# Matching a Helical Minibinder to an Acidic and Aromatic Surface

A surface that mixes carboxylates with aromatic and aliphatic side chains poses a double problem: a binder must cover the nonpolar groups without stripping water from charges that it cannot pair. The site considered here, on the septum formation-related domain-containing protein from Demequina, is of this kind.

Target sequence: MKKWTLAALATTVLALSGCSLLGSGGTVEELQVTVGECVDEASVTEEGEQEIGVLPVVDCAEPHYAEVFHTVQLTDESFPADVVTQAEDACYGAFESYVGIDYAESIYYFTATYPTQGSWDNGDRQIACLLVGEVGEELTGSLKGAAE

Starting binder, 69 residues: NEMSEEEREMRRIVLYARIILHKPYIRLKVKLEKRIEEGKGADEESIEIMIALYIIKKIMEPLLEYLQQ

Predicted complex (target, then binder):
């Protein structure tokens, strides 16, 4: 099984407002994902740095870690103490319309990415809902409408 | 700046644990809600479900706290 770097995504830190102009992939706009995109695990650069909260987009026909099934742009005035609850509720609510079966009945799982205090201070407002397979399972192909 | 490989691995394990536990938690919550609507909320099965939900929640909360550090 490939090394799993989901923790880097779950702790999401990217693109300070100043840093979003400095990094090659570090702007908040470059952190945005789109429904239907497939993503792979983040990797460590040769300098030992890892872009936290950025997952490489890959072709859904290739093996991948996750598939984006929903996104939310948070509109709270300040960083919400309940951001994880908001993310989980939004992803749970969107699951059936994308996959075609209620989450409780599906064999697939989801996880969410969401802002940290640091990424929020730099303009990050995105919740991304990610379809994942069973633990240790890579996905191939899209799960849109899979109904299982 | 950079997490050690051991710390990254631990965070990955914790994330998986939350992902795995979330679905059975939701399934039991839905099952309990249905049983309450049917007037069965005080029977032995409903009590067992409430205990299981409490246990799962008590496992999941510290895992979330770890991931948010």

The starting binder engages mainly through helix 1. Its Tyr16 and Ile20 rest on target Val135, while its Ile19, His22, Lys23 and Ile26 cover a patch that includes target Tyr92, Tyr103, Tyr109 and Phe110. Binder Arg18 pairs with target Glu88, and binder Lys23 and Arg27 hydrogen-bond to the target backbone. From helix 2, Leu64 meets target Val84.

Each mutant is built on the best design so far, called the baseline, and compared with it. All structures and outcomes come from computational prediction, and none has been measured in an assay.

## 1. L15V/M60R

The L15V/M60R mutant scores above the starting design and becomes the baseline. On helix 2, Met60 has no stable partner, whereas Arg60 forms a salt bridge with target Glu88. Binder position 15 stays marginal, grazing target Thr111 as leucine and Val44 as valine. The new charge pair is the likelier source of the gain, although the edits arrive together and the binder also moves.

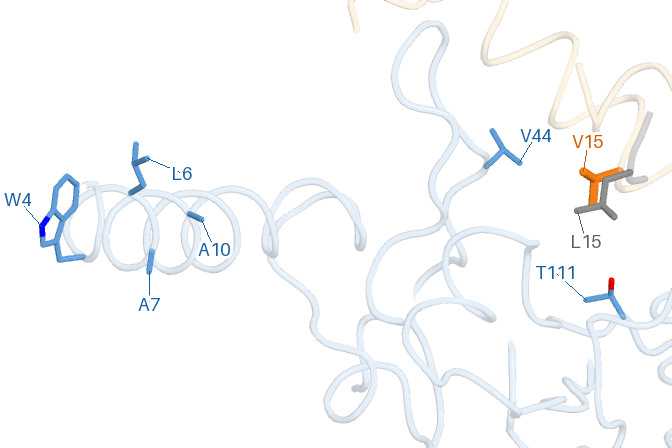
L15V is shown with target residues including Val44 and Thr111, with the old side chain in gray, the new one in orange and the target in blue. Dashes in these pictures mark polar contacts in a single prediction; the description keeps to bonds found in a majority of the models.

## 2. E7Y/K23R/R60L

E7Y/K23R/R60L is predicted to be severely damaging, and the binder can no longer be placed reliably. In the baseline, binder Lys23 lies against target Tyr103 and Tyr109 and hydrogen-bonds to the backbone of Ser106 and Tyr108. A broad guanidinium group may fit this niche poorly. Leu60 also cannot keep the salt bridge to target Glu88, while binder Glu7 has no regular contact to lose.

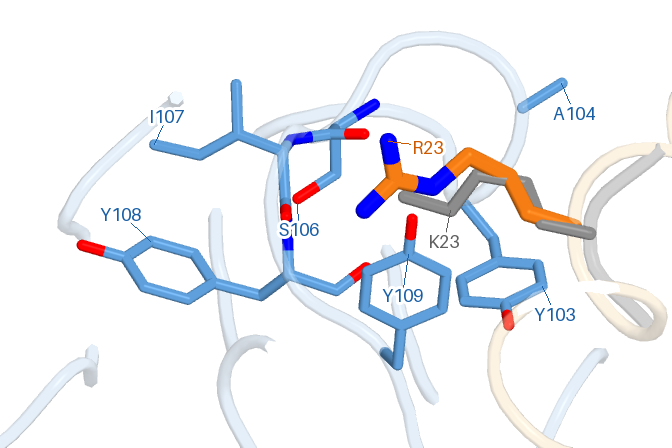
K23R is overlaid on the baseline pose near target Tyr103, Ser106, Tyr108 and Tyr109.

## 3. E7R/R12L/I19V

The calculation strongly disfavors E7R/R12L/I19V. With no dependable complex to inspect, the explanation rests on the baseline, where binder Arg12 pairs with target Glu41 and binder Ile19 covers the target strand residues Tyr109 and Thr111. Leucine removes the charge and valine shortens the packing side chain; either could contribute, as could the charge reversal at binder position 7.

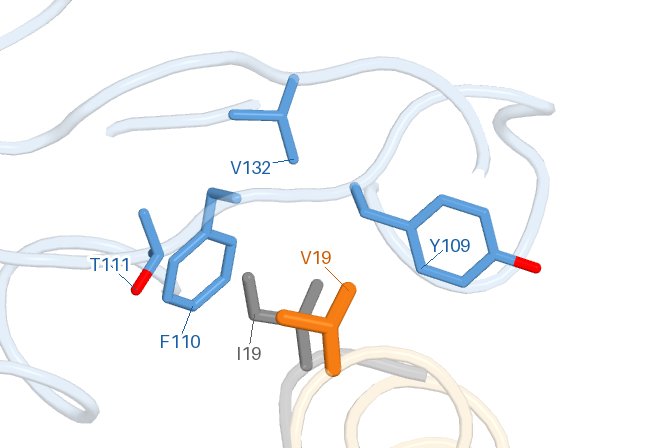
I19V is placed on the baseline pose beside target Tyr109, Phe110, Thr111 and Val132.

## 4. N1H/R18Y/R60W

N1H/R18Y/R60W is expected to reduce affinity sharply and yields no credible binding mode. Binder Arg18 and Arg60 both pair with target Glu88 in the baseline, whereas binder Asn1 only brushes target Glu46. Replacing both cations with bulky aromatics plausibly leaves Glu88 crowded and uncompensated, but this does not establish what either edit would do alone.

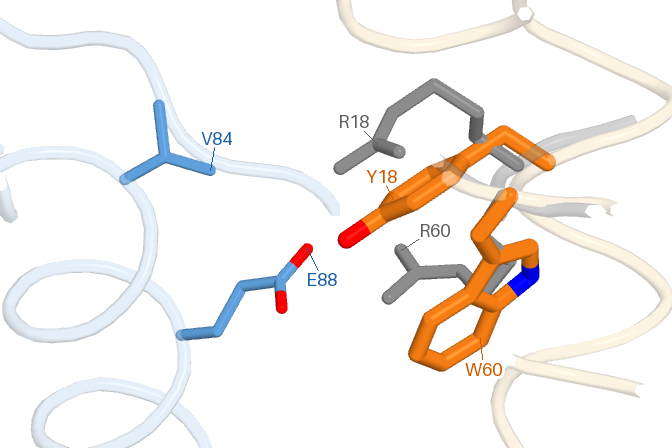
R18Y and R60W are superimposed on the baseline pose with target Val84 and Glu88.

## 5. R12T/Y16F/R27V

R12T/Y16F/R27V is predicted to be tolerated, scoring about level with the baseline, and is not carried forward. Binder Thr12 gives up the salt bridge to target Glu41 and, in a shifted pose, meets target Leu9, Ala10 and Leu14. Binder Phe16 keeps target Val135 and adds Leu14 and Glu134. Binder Val27 still touches target Ala104 but loses the hydrogen bond to its backbone. New packing may offset both the polar losses and the approach of binder Glu2 to the like-charged target Glu49.

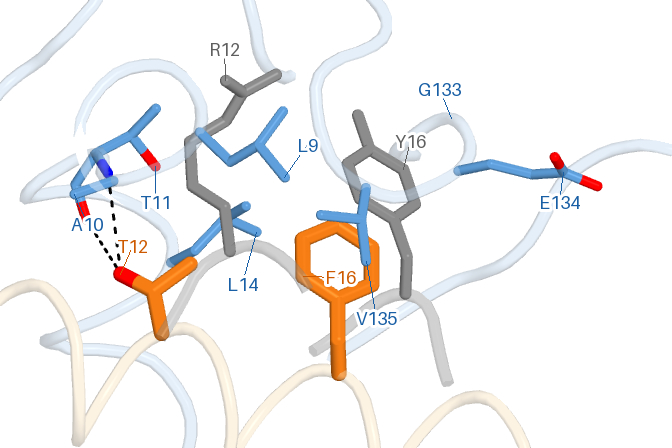
R12T and Y16F appear with target residues including Leu9, Ala10, Leu14 and Val135.

## 6. H22N/R27K/R60M

The H22N/R27K/R60M mutant scores below the baseline. Binder position 22 exchanges packing against target Phe110 for a hydrogen bond to Tyr103. Binder Lys27 stays on target Ala104 without arginine's backbone hydrogen bond, and binder Met60 abandons target Glu88. The pose changes and binder Tyr16 gains a hydrogen bond to target Glu41, but the new bonds apparently do not repay the losses.

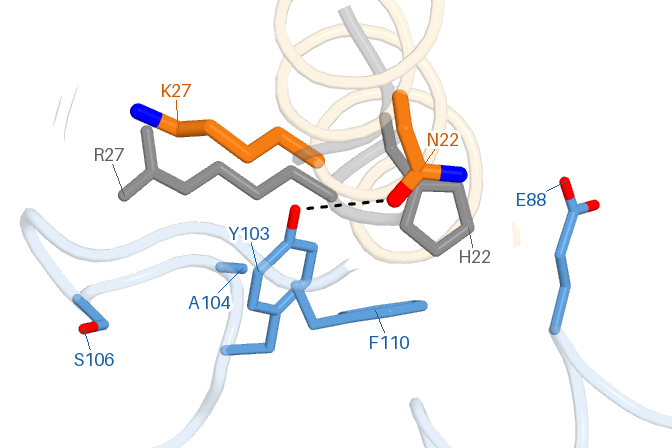
H22N and R27K are drawn with target residues including Tyr103, Ala104 and Phe110.

## 7. R60K/L67M

R60K/L67M is heavily disfavored by the calculation, which finds no trustworthy pose. Binder Leu67 has no persistent target contact in the baseline, so suspicion falls on the salt bridge from binder Arg60 to target Glu88. Lysine retains the charge but lacks the reach and paired hydrogen-bond donors of arginine. An indirect effect of L67M remains possible.

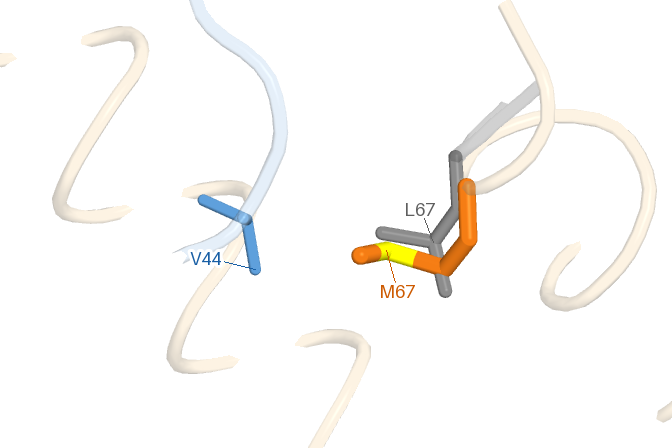
L67M is laid onto the baseline pose, with target Val44 shown.

## 8. N1Q/R60M

For N1Q/R60M, a large loss of affinity is predicted. Neither new side chain holds a target contact, so the bridge from binder position 60 to target Glu88 disappears. As the binder repositions, its Arg12 also leaves target Glu41, and new contacts with target Thr11, Leu14 and Gly18 seem insufficient to compensate. Because binder Asn1 is peripheral, the result points toward Arg60 without strictly isolating it.

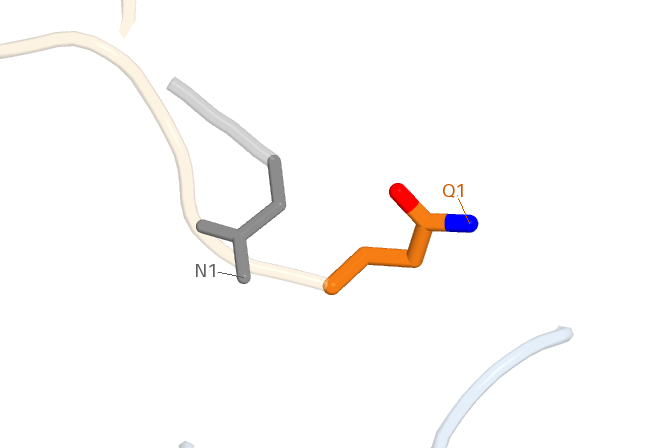
N1Q is shown with the old binder laid onto the new pose and no target residue near enough to draw.

## 9. M3E/H22R/E61R

M3E/H22R/E61R scores far below the baseline, and its placement is unresolved. Binder Met3 ordinarily lies against target Glu46, where a glutamate might be repelled. Binder His22 rests on target Phe110, a fit that the longer, charged arginine may not reproduce. Binder Glu61 has no stable partner, and the three effects cannot be separated.

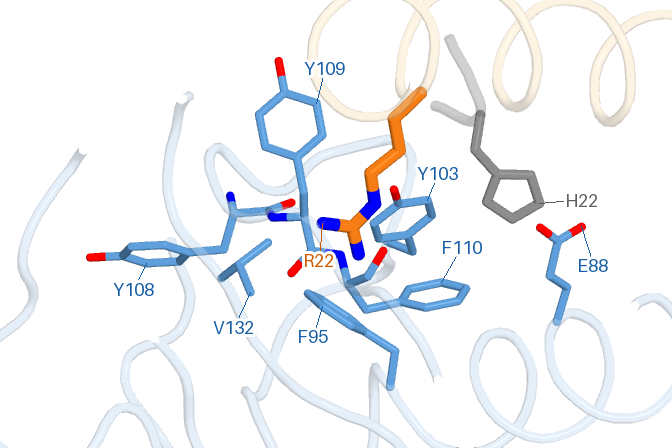
H22R is overlaid on the baseline pose among target residues including Glu88, Tyr103 and Phe110.

## 10. R11K/L67P

The pair R11K/L67P is predicted to be highly damaging. Binder Arg11 contacts target Val44 and the backbone of Thr45, whereas Lys11 pairs with target Glu49. In the altered pose, binder His22 and Lys23 gain interactions with target Tyr103, but binder Arg12 and Arg18 lose their salt bridges. Position 67 engages the target in neither form, though proline, lacking an amide hydrogen, may distort the end of helix 2.

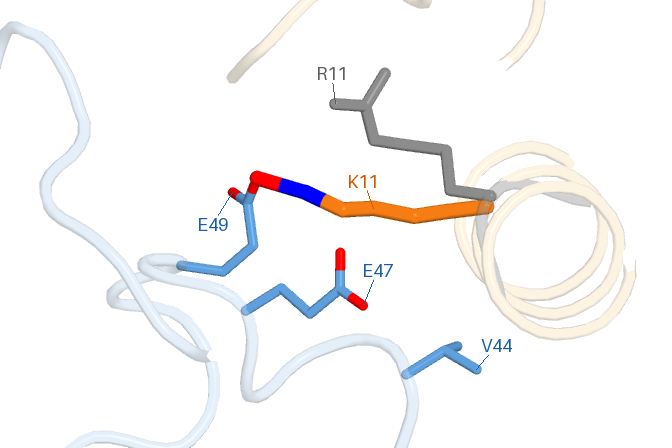
R11K is shown near target Val44, Glu47 and Glu49, with the old binder laid onto the new pose.

## 11. R18H/H22G

R18H/H22G is expected to reduce affinity. Binder His18 scarcely reaches target Glu88, the former salt-bridge partner, and binder Gly22 has no side chain to offer target Phe110. Binder Ile26 takes up contact with that ring, and binder Lys29 pairs with target Asp89. These gains appear inadequate, perhaps partly because glycine destabilizes helices.

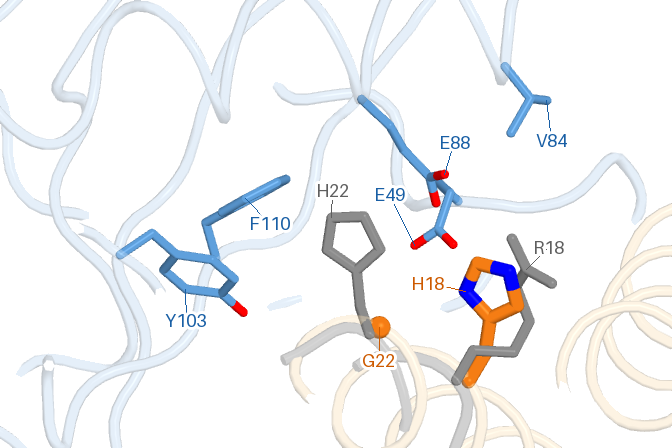
R18H and H22G appear with target residues including Val84, Glu88 and Phe110.

## 12. H22M/R27K

The calculation disfavors H22M/R27K. Binder Met22 keeps target Phe110 and adds Glu88 as the pose shifts, while binder Lys27 touches target Ala104 without bonding to its backbone. That hydrogen bond is also absent from the tolerated mutant 5, so a preference for the histidine ring is plausible, but the contacts do not settle the matter.

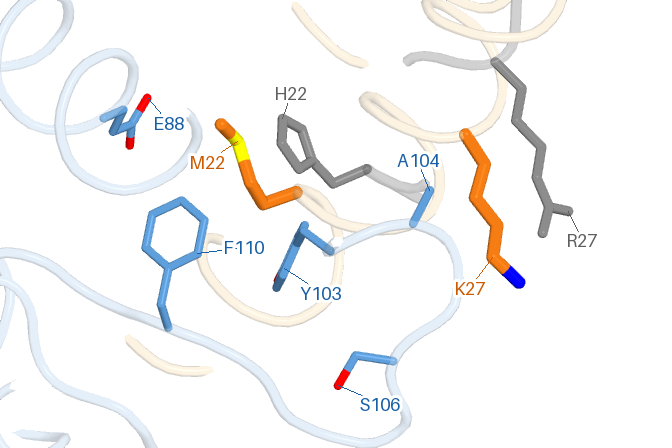
H22M and R27K are shown with target residues including Glu88, Ala104 and Phe110.

## 13. E2D/I19L

With E2D/I19L, the design scores far below the baseline. Binder position 2 has no regular contact before or after. Binder Leu19 retains target Tyr109 but trades Thr111 for Val132, and the displaced binder loses the bridge from its Arg12 to target Glu41. Moving a branch point within the interface may be enough to reseat the helix at a cost elsewhere.

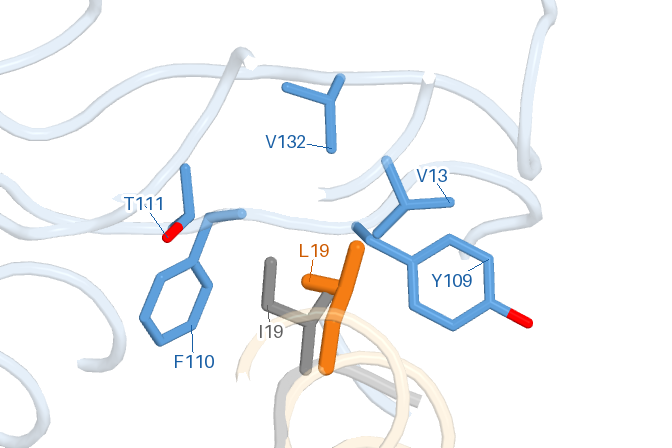
I19L is drawn near target Tyr109, Thr111 and Val132, with the old binder laid onto the new pose.

## 14. M3H/K23M

M3H/K23M is expected to reduce affinity greatly, and no reliable complex emerges. Methionine resembles the hydrocarbon stem of binder Lys23 but cannot donate hydrogen bonds to the backbone of target Ser106 and Tyr108. This suggests that the amine matters, although M3H also alters a residue that lies against target Glu46.

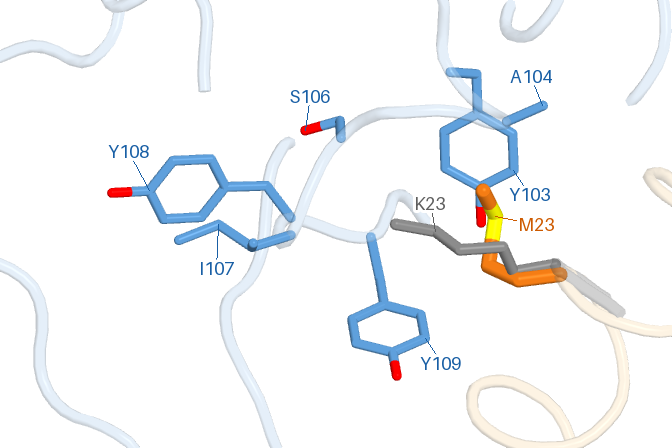
K23M is superimposed on the baseline pose beside target Tyr103, Ser106, Tyr108 and Tyr109.

## 15. R12M/K23V/L67I

R12M/K23V/L67I is strongly disfavored by the calculation, leaving the binding mode uncertain. Binder Val23 lacks both the amine that bonds to the target backbone and the long stem that lies along target Tyr103 and Tyr109. Binder Met12 cannot form the salt bridge to target Glu41, and L67I changes a position without a stable contact. Losing Lys23 is a likely cause, though again not an isolated one.

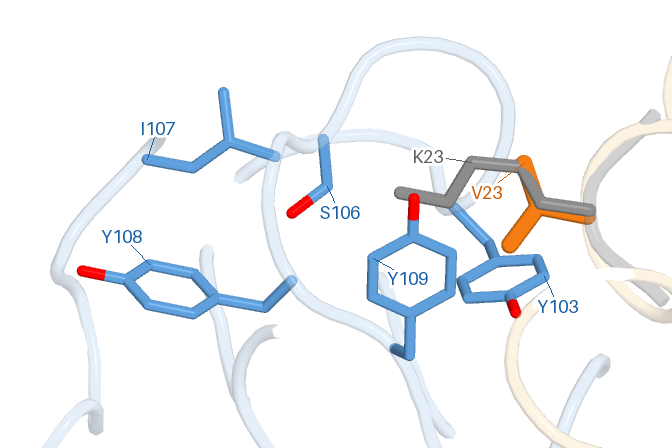
K23V is placed on the baseline pose near target Tyr103 and Ser106 through Tyr109.

## 16. Y16Q/R18Y/I19M

Y16Q/R18Y/I19M is expected to enhance affinity, and all three edits enter the baseline. Where binder Tyr16 rests on the target loop residue Val135, Gln16 hydrogen-bonds to target Tyr65 and lies against it and Thr111. Binder Tyr18 gives up the salt bridge to target Glu88 and covers Val84. Binder Met19 leaves target Tyr109 and spreads across Ala87, Glu88, Phe110, Thr111 and Ala112; its flexible, unbranched chain seems suited to this junction of helix and strand.

The binder also shifts. Its Met3 reaches target Thr116 and its Glu5 and Glu9 reach Ile52, while its His22 and Ile26 part from target Phe110 and Tyr103, respectively. No single edit can be credited. R18Y also occurs in the disfavored mutant 4, and may be acceptable here because binder Arg60 remains to pair with target Glu88.

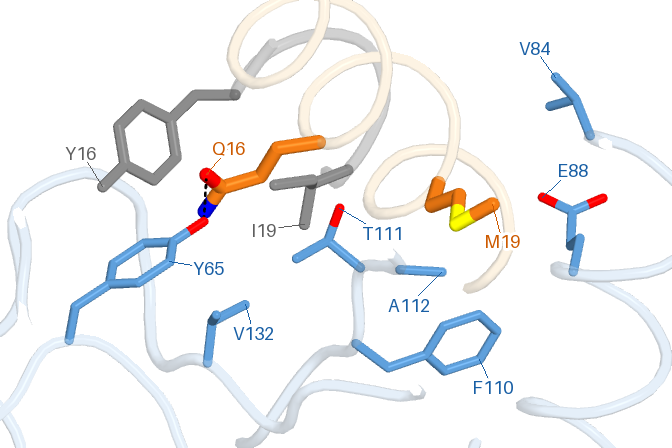
I19M and Y16Q appear with target residues including Tyr65, Glu88, Phe110 and Thr111.

## 17. R27K/V30K

R27K/V30K is predicted to be advantageous and is retained. Binder Val30 has no stable partner, but Lys30 forms a salt bridge with target Asp102 and rests on Ala104. Binder Lys27 also touches target Ala104, though it forfeits arginine's hydrogen bonds to the backbone of Ala104 and Ser106, and binder Met3 leaves target Thr116. Since R27K also occurs in two disfavored mutants, the new charge pair is the more plausible benefit.

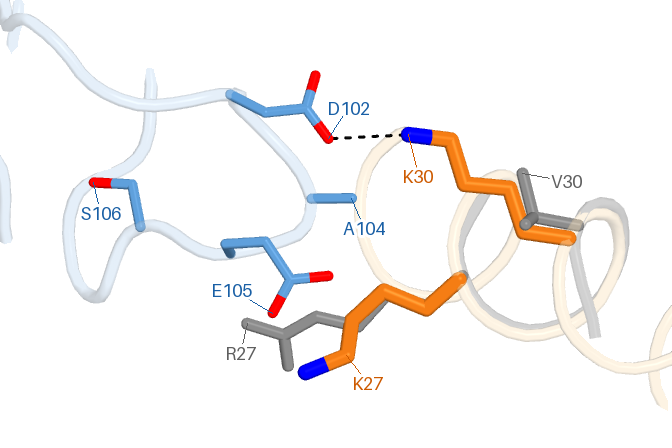
R27K and V30K are shown with target Asp102, Ala104, Glu105 and Ser106.

## The resulting design and the preferences of the site

The best design is mutant 17, which carries L15V/Y16Q/R18Y/I19M/R27K/V30K/M60R. It scores far above the starting binder, and its interface is predicted with confidence.

Final sequence: NEMSEEEREMRRIVVQAYMILHKPYIKLKKKLEKRIEEGKGADEESIEIMIALYIIKKIREPLLEYLQQ

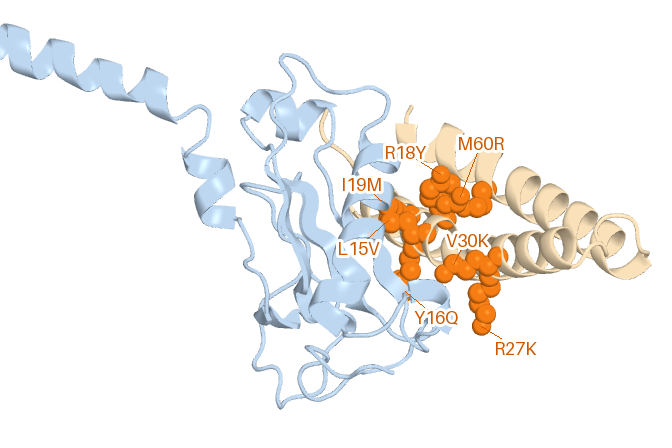
The final complex is shown with the target in pale blue, the binder in pale orange and the side chains that differ from the start as orange spheres.

The predictions favor a closely fitted center on binder helix 1. Lys23 supplies a stem for target Tyr103 and Tyr109 and an amine for the adjoining loop backbone. Binder Met19 fills the target's helix–strand junction and is favored in combination with a hydrogen-bonding Gln16 and an aromatic Tyr18. Binder His22 and Ile26 cover target Tyr92, binder Ile20 meets target Tyr109, and binder Tyr18, Leu64, Leu67 and Gln68 gather around target Val84.

Around this center, the predictions favor cations that reach particular carboxylates: binder Arg60 for target Glu88, Lys30 for target Asp102 and Arg12 for target Glu41, although the last can apparently be traded for packing. They disfavor every mutant that replaces binder Lys23, His22 or Arg60, even where charge is conserved, as well as those with valine or leucine at position 19 or with glycine or proline introduced into a helix. Because each of these edits comes with others, they are best treated as changes to avoid on the weight of the calculations, with their individual costs unknown.